# Designing a minibinder against a NimA-like flavoprotein

The target was a nitroimidazole reductase NimA-like FMN-containing flavoprotein.

Target sequence: MTQEILDQRAAAVIEANKYLTLGTVDAAGLPWVTPVYFTPDGHDAFYWASSPDAAHSRNLTARPDVSIAIFDSSVPIGGGSAVYFRAYATEVPADELERCASVFAARFPELRSYTAAELSGASELRLYQAKPTEHWLMVRGSDPDYGTGTDSRHPVWPRG

Starting binder sequence: SNLDLSGLSKEELEELLATLDAMFEAAKAVLKVINEEIEALEEELEEDPDNEEIKEAIEELEAQRAAVHAYMKSVVMSEQDVIKELRQ

This is the structural model for those sequences.
């Protein structure tokens, strides 16, 4: 019951934000971060489109373990919320590409939709997915139900 | 990463990818249970911070968690190999 509220708060943060910040590890073992437009597919995957030649695309292809943060940086200081993930990322496989591209296109109808053909082959873009394995909600120390006086992370399973 | 995929048809590669995805999801479920157990023990430890038995139980679960992550990474590396082969 209490866990359901935290899960719902995490889902709300995911749905309210258009960007995720993707953390990858480069060939030297150093951290790399990249904001990307994303679409959730339930709470089991996140999609974004990028060049396969981009640093973050090369990084995740060599090492698929990634991290993700989603938050609204425009809110007043002290009013923020965030969700954090540990995930594994791959290119979306060819046999799933039409379905996943349709899901990706549906979230932002004001943007030009990419067809599966535009996300494959000789194209400059590919569709990528992250499959989260762990999720956390940031809870402010002042939160009336869960706050302990300092900001903290709580495991969650967001619901859509 | 060292999978020999050269003899597989498109349909066999798609079936393998589905199997790897099922293995990933099963491991994710195990990971969830481990994390729930750690959280419960951490709550107990807050009320009894010098309890070495709780600390040792958490350490054992953390080792199990690391093993599950290593397995999941191996599964995803295999998925990347299959995805590359299917890209033809």

All structures and binding effects described here were computed, not measured.

## Round 1: V76→D/Q80→I

Following V76→D/Q80→I, the binder was predicted to bind far more weakly than the starting design. On the binder's second helix, V76 had rested against target P64 and Y88, while Q80 had hydrogen-bonded to the backbone of target L60 and T61. The variant could not be placed reliably. Burying a charge and removing hydrogen bonds were both plausible costs.

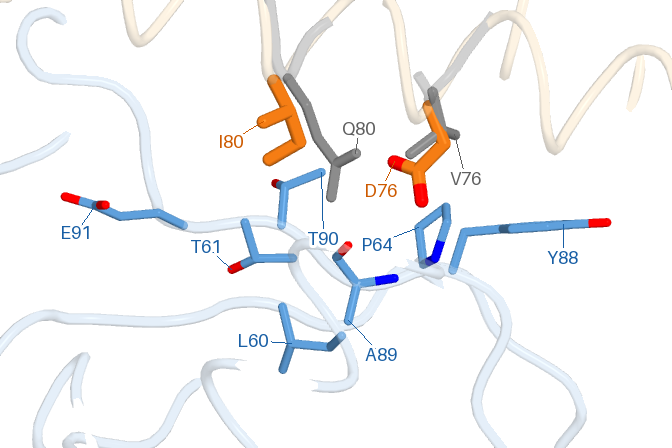
V76→D/Q80→I overlaid on the earlier pose near target L60, T61, P64 and Y88, with old side chains gray, new ones orange and target residues blue. Here and below, any dashes link polar atoms that lie close in one sampled model; the description keeps to bonds found in a majority of the models.

## Round 2: E14→D/Q80→F

The predicted consequence of E14→D/Q80→F was greatly weakened binding. E14, on the binder's first helix, had lain near the like-charged target D95, and aspartate kept that charge. Phenylalanine could not supply the hydrogen bonds of binder Q80, a possible cause, although no dependable arrangement emerged to support this.

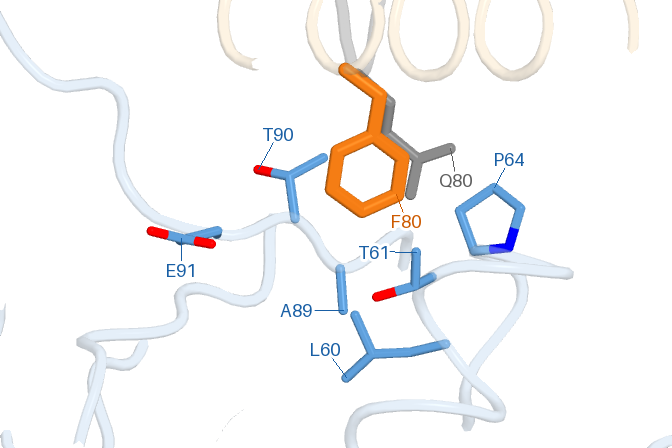
Q80→F beside target L60, T61, P64 and T90.

## Round 3: E14→T/D21→S

The variant E14→T/D21→S showed a loss of predicted affinity. Threonine removed the negative charge near target D95, but serine gave up the salt bridge from binder D21, also on the first helix, to target K131. The new contacts were uncertain, and the two effects could not be separated.

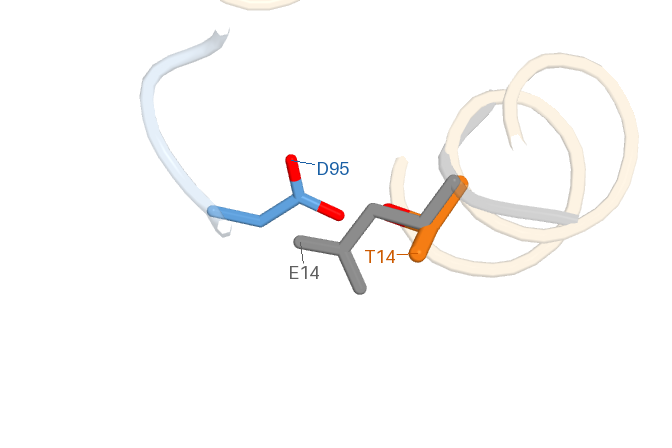
E14→T overlaid on the earlier pose beside target D95.

## Round 4: M72→R/L86→V

With M72→R/L86→V in the binder's second helix, the complex was expected to be far less stable. Binder M72 had nestled against target Y88 and T133, whereas L86 had made no lasting contact. The variant's placement was unresolved, but arginine may have been too polar or bulky for the methionine's site.

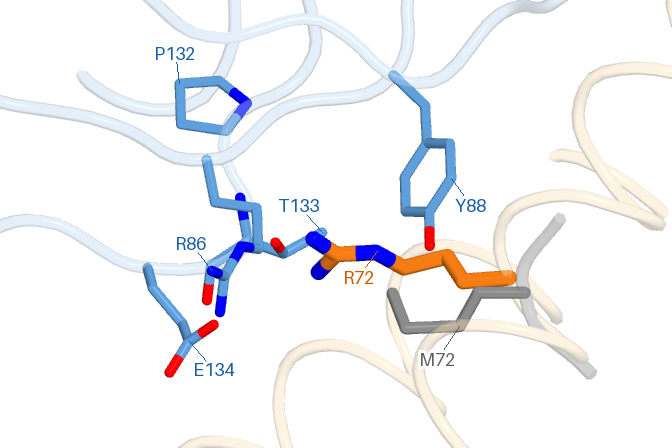
M72→R overlaid on the earlier pose near target R86, Y88 and T133.

## Round 5: L31→P/E79→S

Under L31→P/E79→S, the modelled interface became much weaker, with no well-defined arrangement. Binder L31 had touched target T133, and binder E79 had formed a salt bridge with target K131. Serine lacked the charge for that pairing, and proline, which cannot donate a backbone hydrogen bond, probably disturbed the first helix.

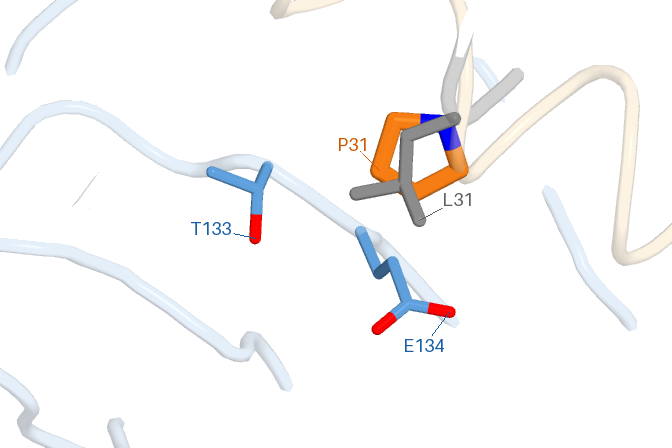
L31→P overlaid on the earlier pose near target T133 and E134.

## Round 6: K32→Y/I83→F

Following K32→Y/I83→F, the binder was predicted to hold the target far more weakly. Binder K32 had leaned on target W157, and binder I83 on target P93. Rigid aromatic rings may have fitted these sites poorly, though their contacts could not be established.

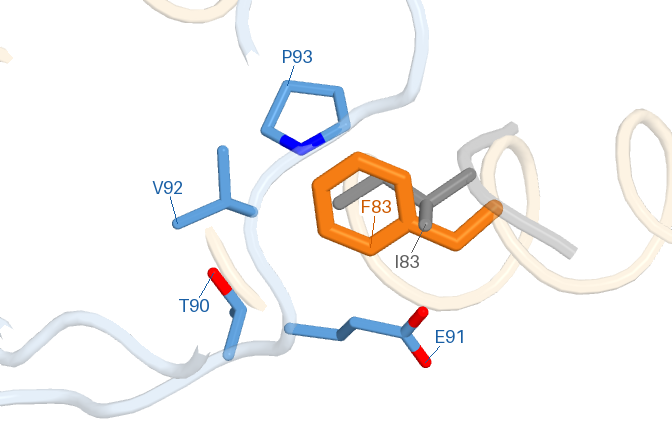
I83→F near target T90, E91, V92 and P93.

## Round 7: K32→Q/R87→Y

The computed consequence of K32→Q/R87→Y was weakened binding. Glutamine shortened the side chain that had met target W157, and tyrosine could not reproduce the salt bridge from binder R87 to target E91. Either could have mattered, and the variant's position remained uncertain.

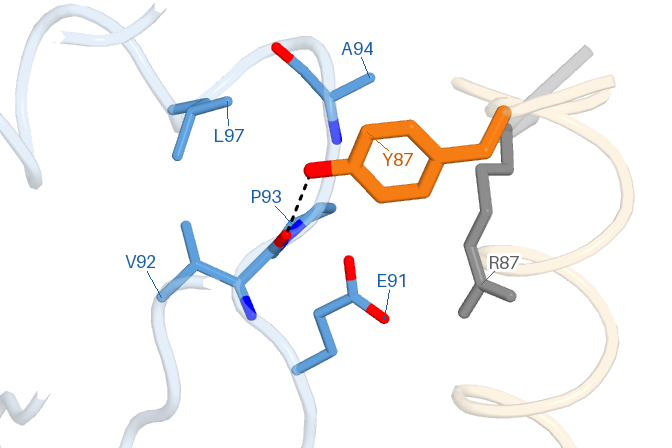
R87→Y near target E91, V92 and P93.

## Round 8: F24→Y/E79→Q

The variant F24→Y/E79→Q lost predicted affinity. Like the phenylalanine before it, binder Y24 lay against target Y88 and K131, and it added a hydrogen bond to the latter's backbone. Binder Q79 lost the salt bridge to target K131 and only grazed target T90. These contacts did not settle which replacement was responsible, but an added hydrogen bond was evidently no guarantee of improvement.

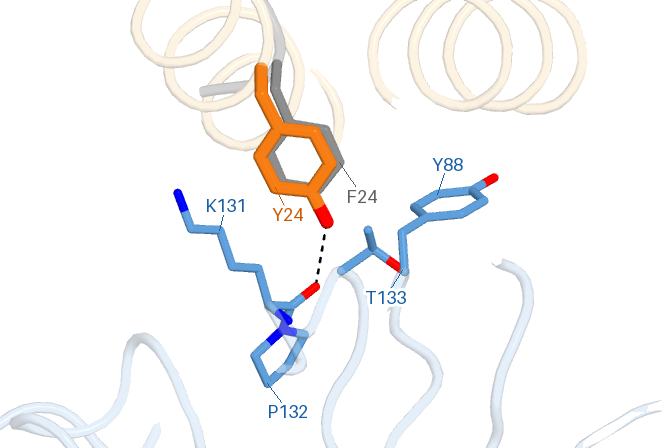
F24→Y beside target Y88, K131, P132 and T133.

## Round 9: L31→E/L86→A

Once the binder acquired L31→E/L86→A, the complex was expected to be much less stable, and its geometry was unclear. Glutamate put a charge where leucine had met target T133, and target E134 may have repelled it. Trimming binder L86 might also have affected the binder's own fold. The starting design remained the best design so far.

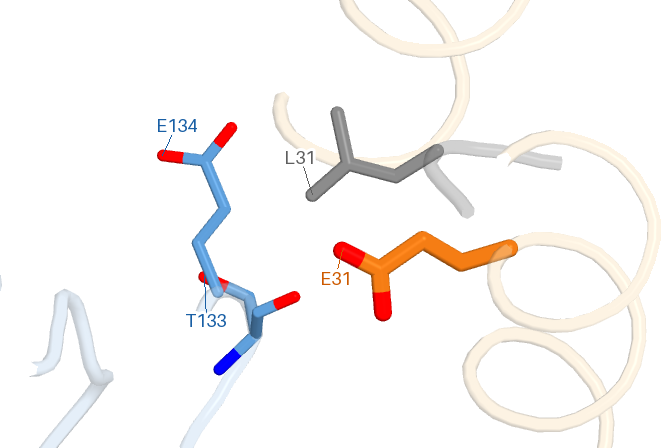
L31→E beside target T133 and E134.

## Round 10: L31→M/N35→W

Under L31→M/N35→W, the predicted interface became far stronger. Binder M31 kept the contact with target T133 and extended to target E134. One helical turn along, binder N35 had only brushed target E134, whereas tryptophan spread across target Q3, P155, V156 and W157. The large ring probably buried surface that asparagine could not reach, although neither replacement was tested alone.

Elsewhere, binder K28 gained contact with target W157 and a hydrogen bond to the backbone of target D44. The salt bridge to target K131 from binder E79 disappeared, while one from binder E25 formed. Both replacements were carried forward in the new best design so far.

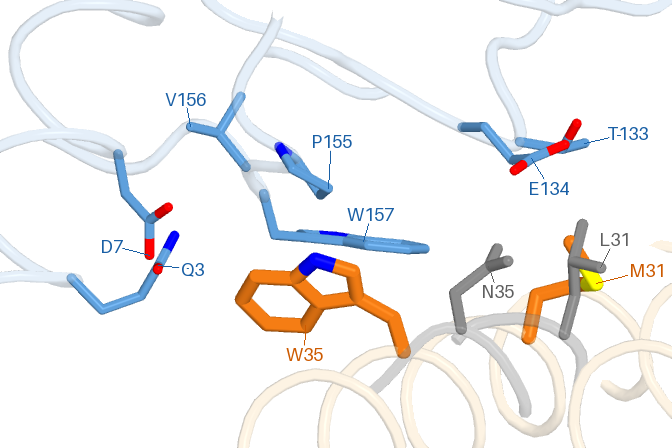
L31→M/N35→W against target Q3, T133, E134, P155, V156 and W157.

## Round 11: E25→A/K73→I

Following E25→A/K73→I, the binder was predicted to bind more strongly than the round 10 design. Binder A25 lost the salt bridge to target K131 and made no persistent contact. Binder K73 had touched target P64 and Y88 and paired with target D65; isoleucine instead sat against target D65 and Y88. Binder H69 also settled against that tyrosine.

Exposed salt bridges often contribute little because water competes for the charges, so closer nonpolar packing may have outweighed their loss. Both replacements were kept in the best design so far.

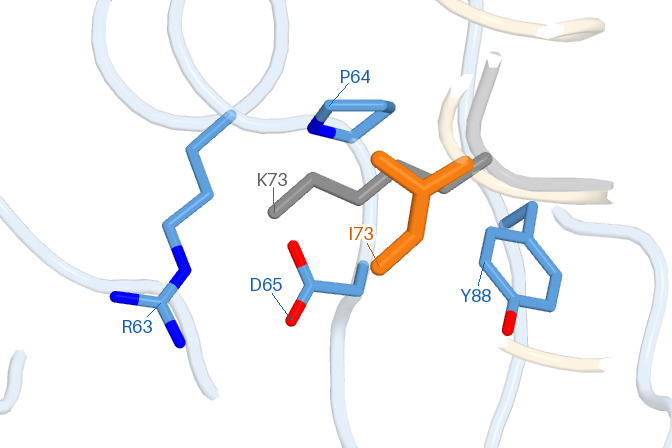
K73→I beside target R63, P64, D65 and Y88.

## Round 12: Q80→S/I83→E

The predicted consequence of Q80→S/I83→E was much weaker binding than in the best design so far. There, binder Q80 had hydrogen-bonded to the backbone of target L60 and A89, and binder I83 had covered target P93. No reliable placement emerged, but serine was probably too short for those bonds, and glutamate ill suited to a nonpolar proline ring.

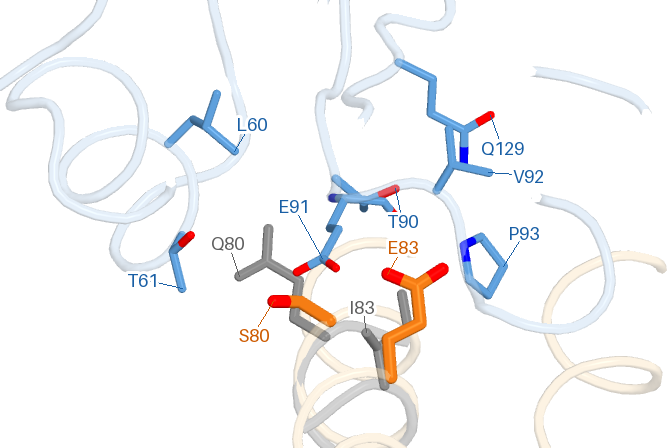
Q80→S/I83→E overlaid on the earlier pose near target L60, T61, T90 and P93.

## Round 13: E39→Q/M77→L

The variant E39→Q/M77→L roughly matched the best design so far in predicted affinity. Binder E39 had skimmed target Q3 and P155, and glutamine hydrogen-bonded to the former. Binder L77 preserved methionine's nonpolar contact with target P64, and binder W35 regained a contact with target P155 lost in round 11. These conservative replacements seemed tolerated but were not carried forward.

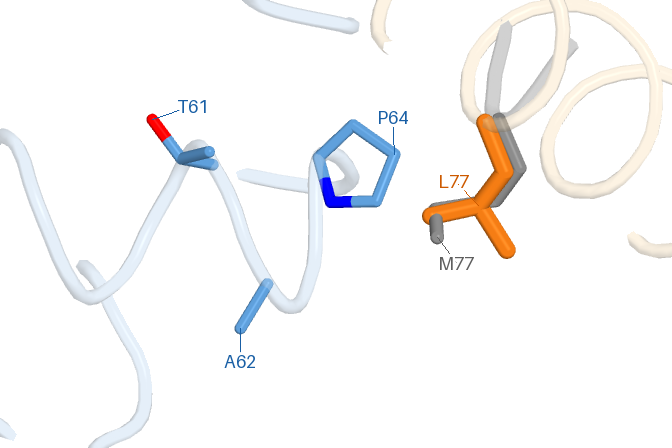
M77→L beside target T61, A62 and P64.

## Round 14: R65→G/R87→M

With R65→G/R87→M, the complex was expected to be far less stable, and the binder could not be positioned with confidence. Binder R65 and R87 had formed salt bridges with target E134 and E91, respectively. Both charges were removed, and flexible glycine may also have loosened the second helix.

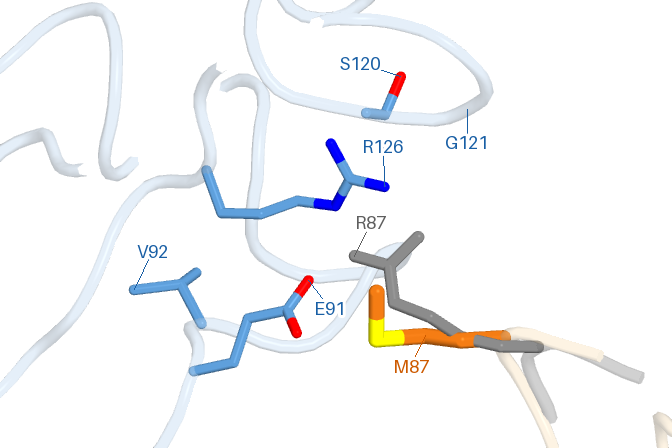
R87→M overlaid on the earlier pose near target E91 and R126.

## Round 15: I83→F/R87→K

Under I83→F/R87→K, the modelled interface became much weaker. Binder K87, like arginine, paired with target E91 near the like-charged target R126. Binder F83 still met target P93 and also reached target T90. Meanwhile, binder Q80 lost contact with that threonine and exchanged its backbone partners, target L60 and A89, for target T61. The larger ring may therefore have crowded the neighbouring glutamine.

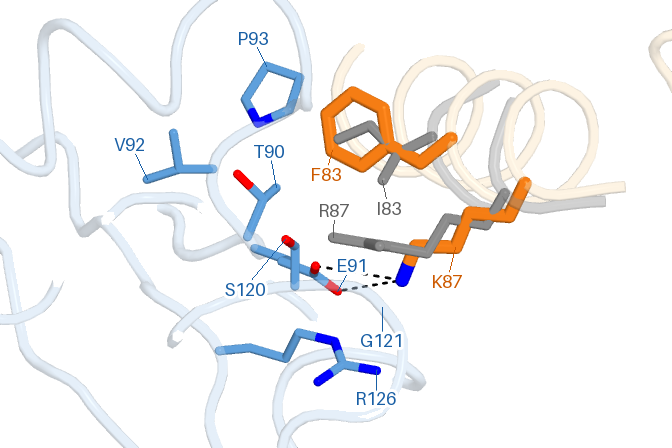
I83→F/R87→K near target T90, E91, P93 and R126.

## Round 16: M31→H/Q80→K

Following M31→H/Q80→K, the binder was predicted to bind far more weakly, and in a different pose. Binder H31 touched target W157 rather than T133 and E134. Binder K80 left glutamine's backbone partners, paired with target D65 and lay against target Y88. The new contacts apparently did not compensate for the lost arrangement.

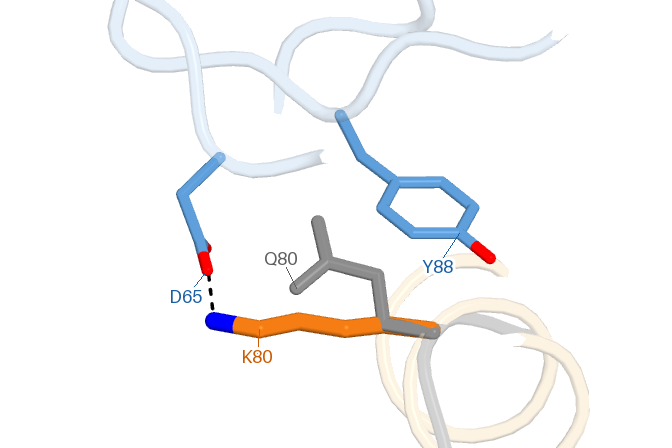
Q80→K near target D65 and Y88, with the old binder overlaid on the new pose.

## The final design and what the target favored

The best design overall came from round 11 and carried E25→A/L31→M/N35→W/K73→I. It was predicted to bind far more strongly than the start, with a confidently modelled interface.

Final binder sequence: SNLDLSGLSKEELEELLATLDAMFAAAKAVMKVIWEEIEALEEELEEDPDNEEIKEAIEELEAQRAAVHAYMISVVMSEQDVIKELRQ

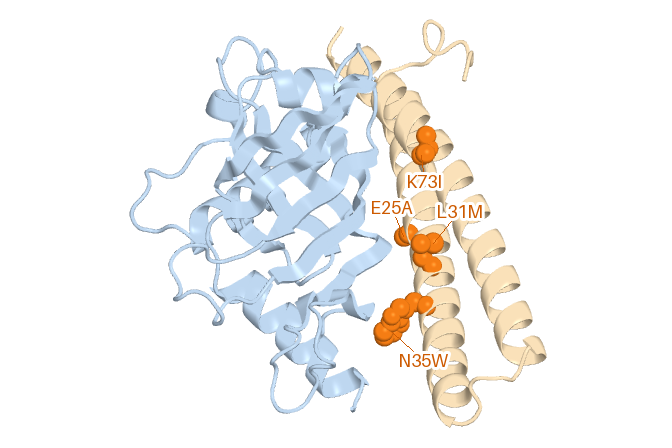
The whole final complex, with the target pale blue, the binder pale orange and side chains differing from the start as orange spheres.

Because replacements came in pairs, preferences at single positions remained inferences. The predictions favored nonpolar binder side chains around target Y88 and P64: F24, M72, I73, V76 and methionine or leucine at 77. They also favored flexible, nonpolar binder M31 at target T133, large aromatic binder W35 at target V156 and W157, and compact binder I83 at target P93.

Among polar contacts, they favored binder Q80 reaching the target backbone and binder H69 hydrogen-bonding to target Y88 and E134. Positive binder K28, R65 and R87 faced target D44, E134 and E91, respectively, although binder K28 and H69 were never varied.

On the binder, the predictions argued against charges at 31, 72, 76 or 83, proline or glycine within the helices, an aromatic ring at 83, and every tested substitute for Q80.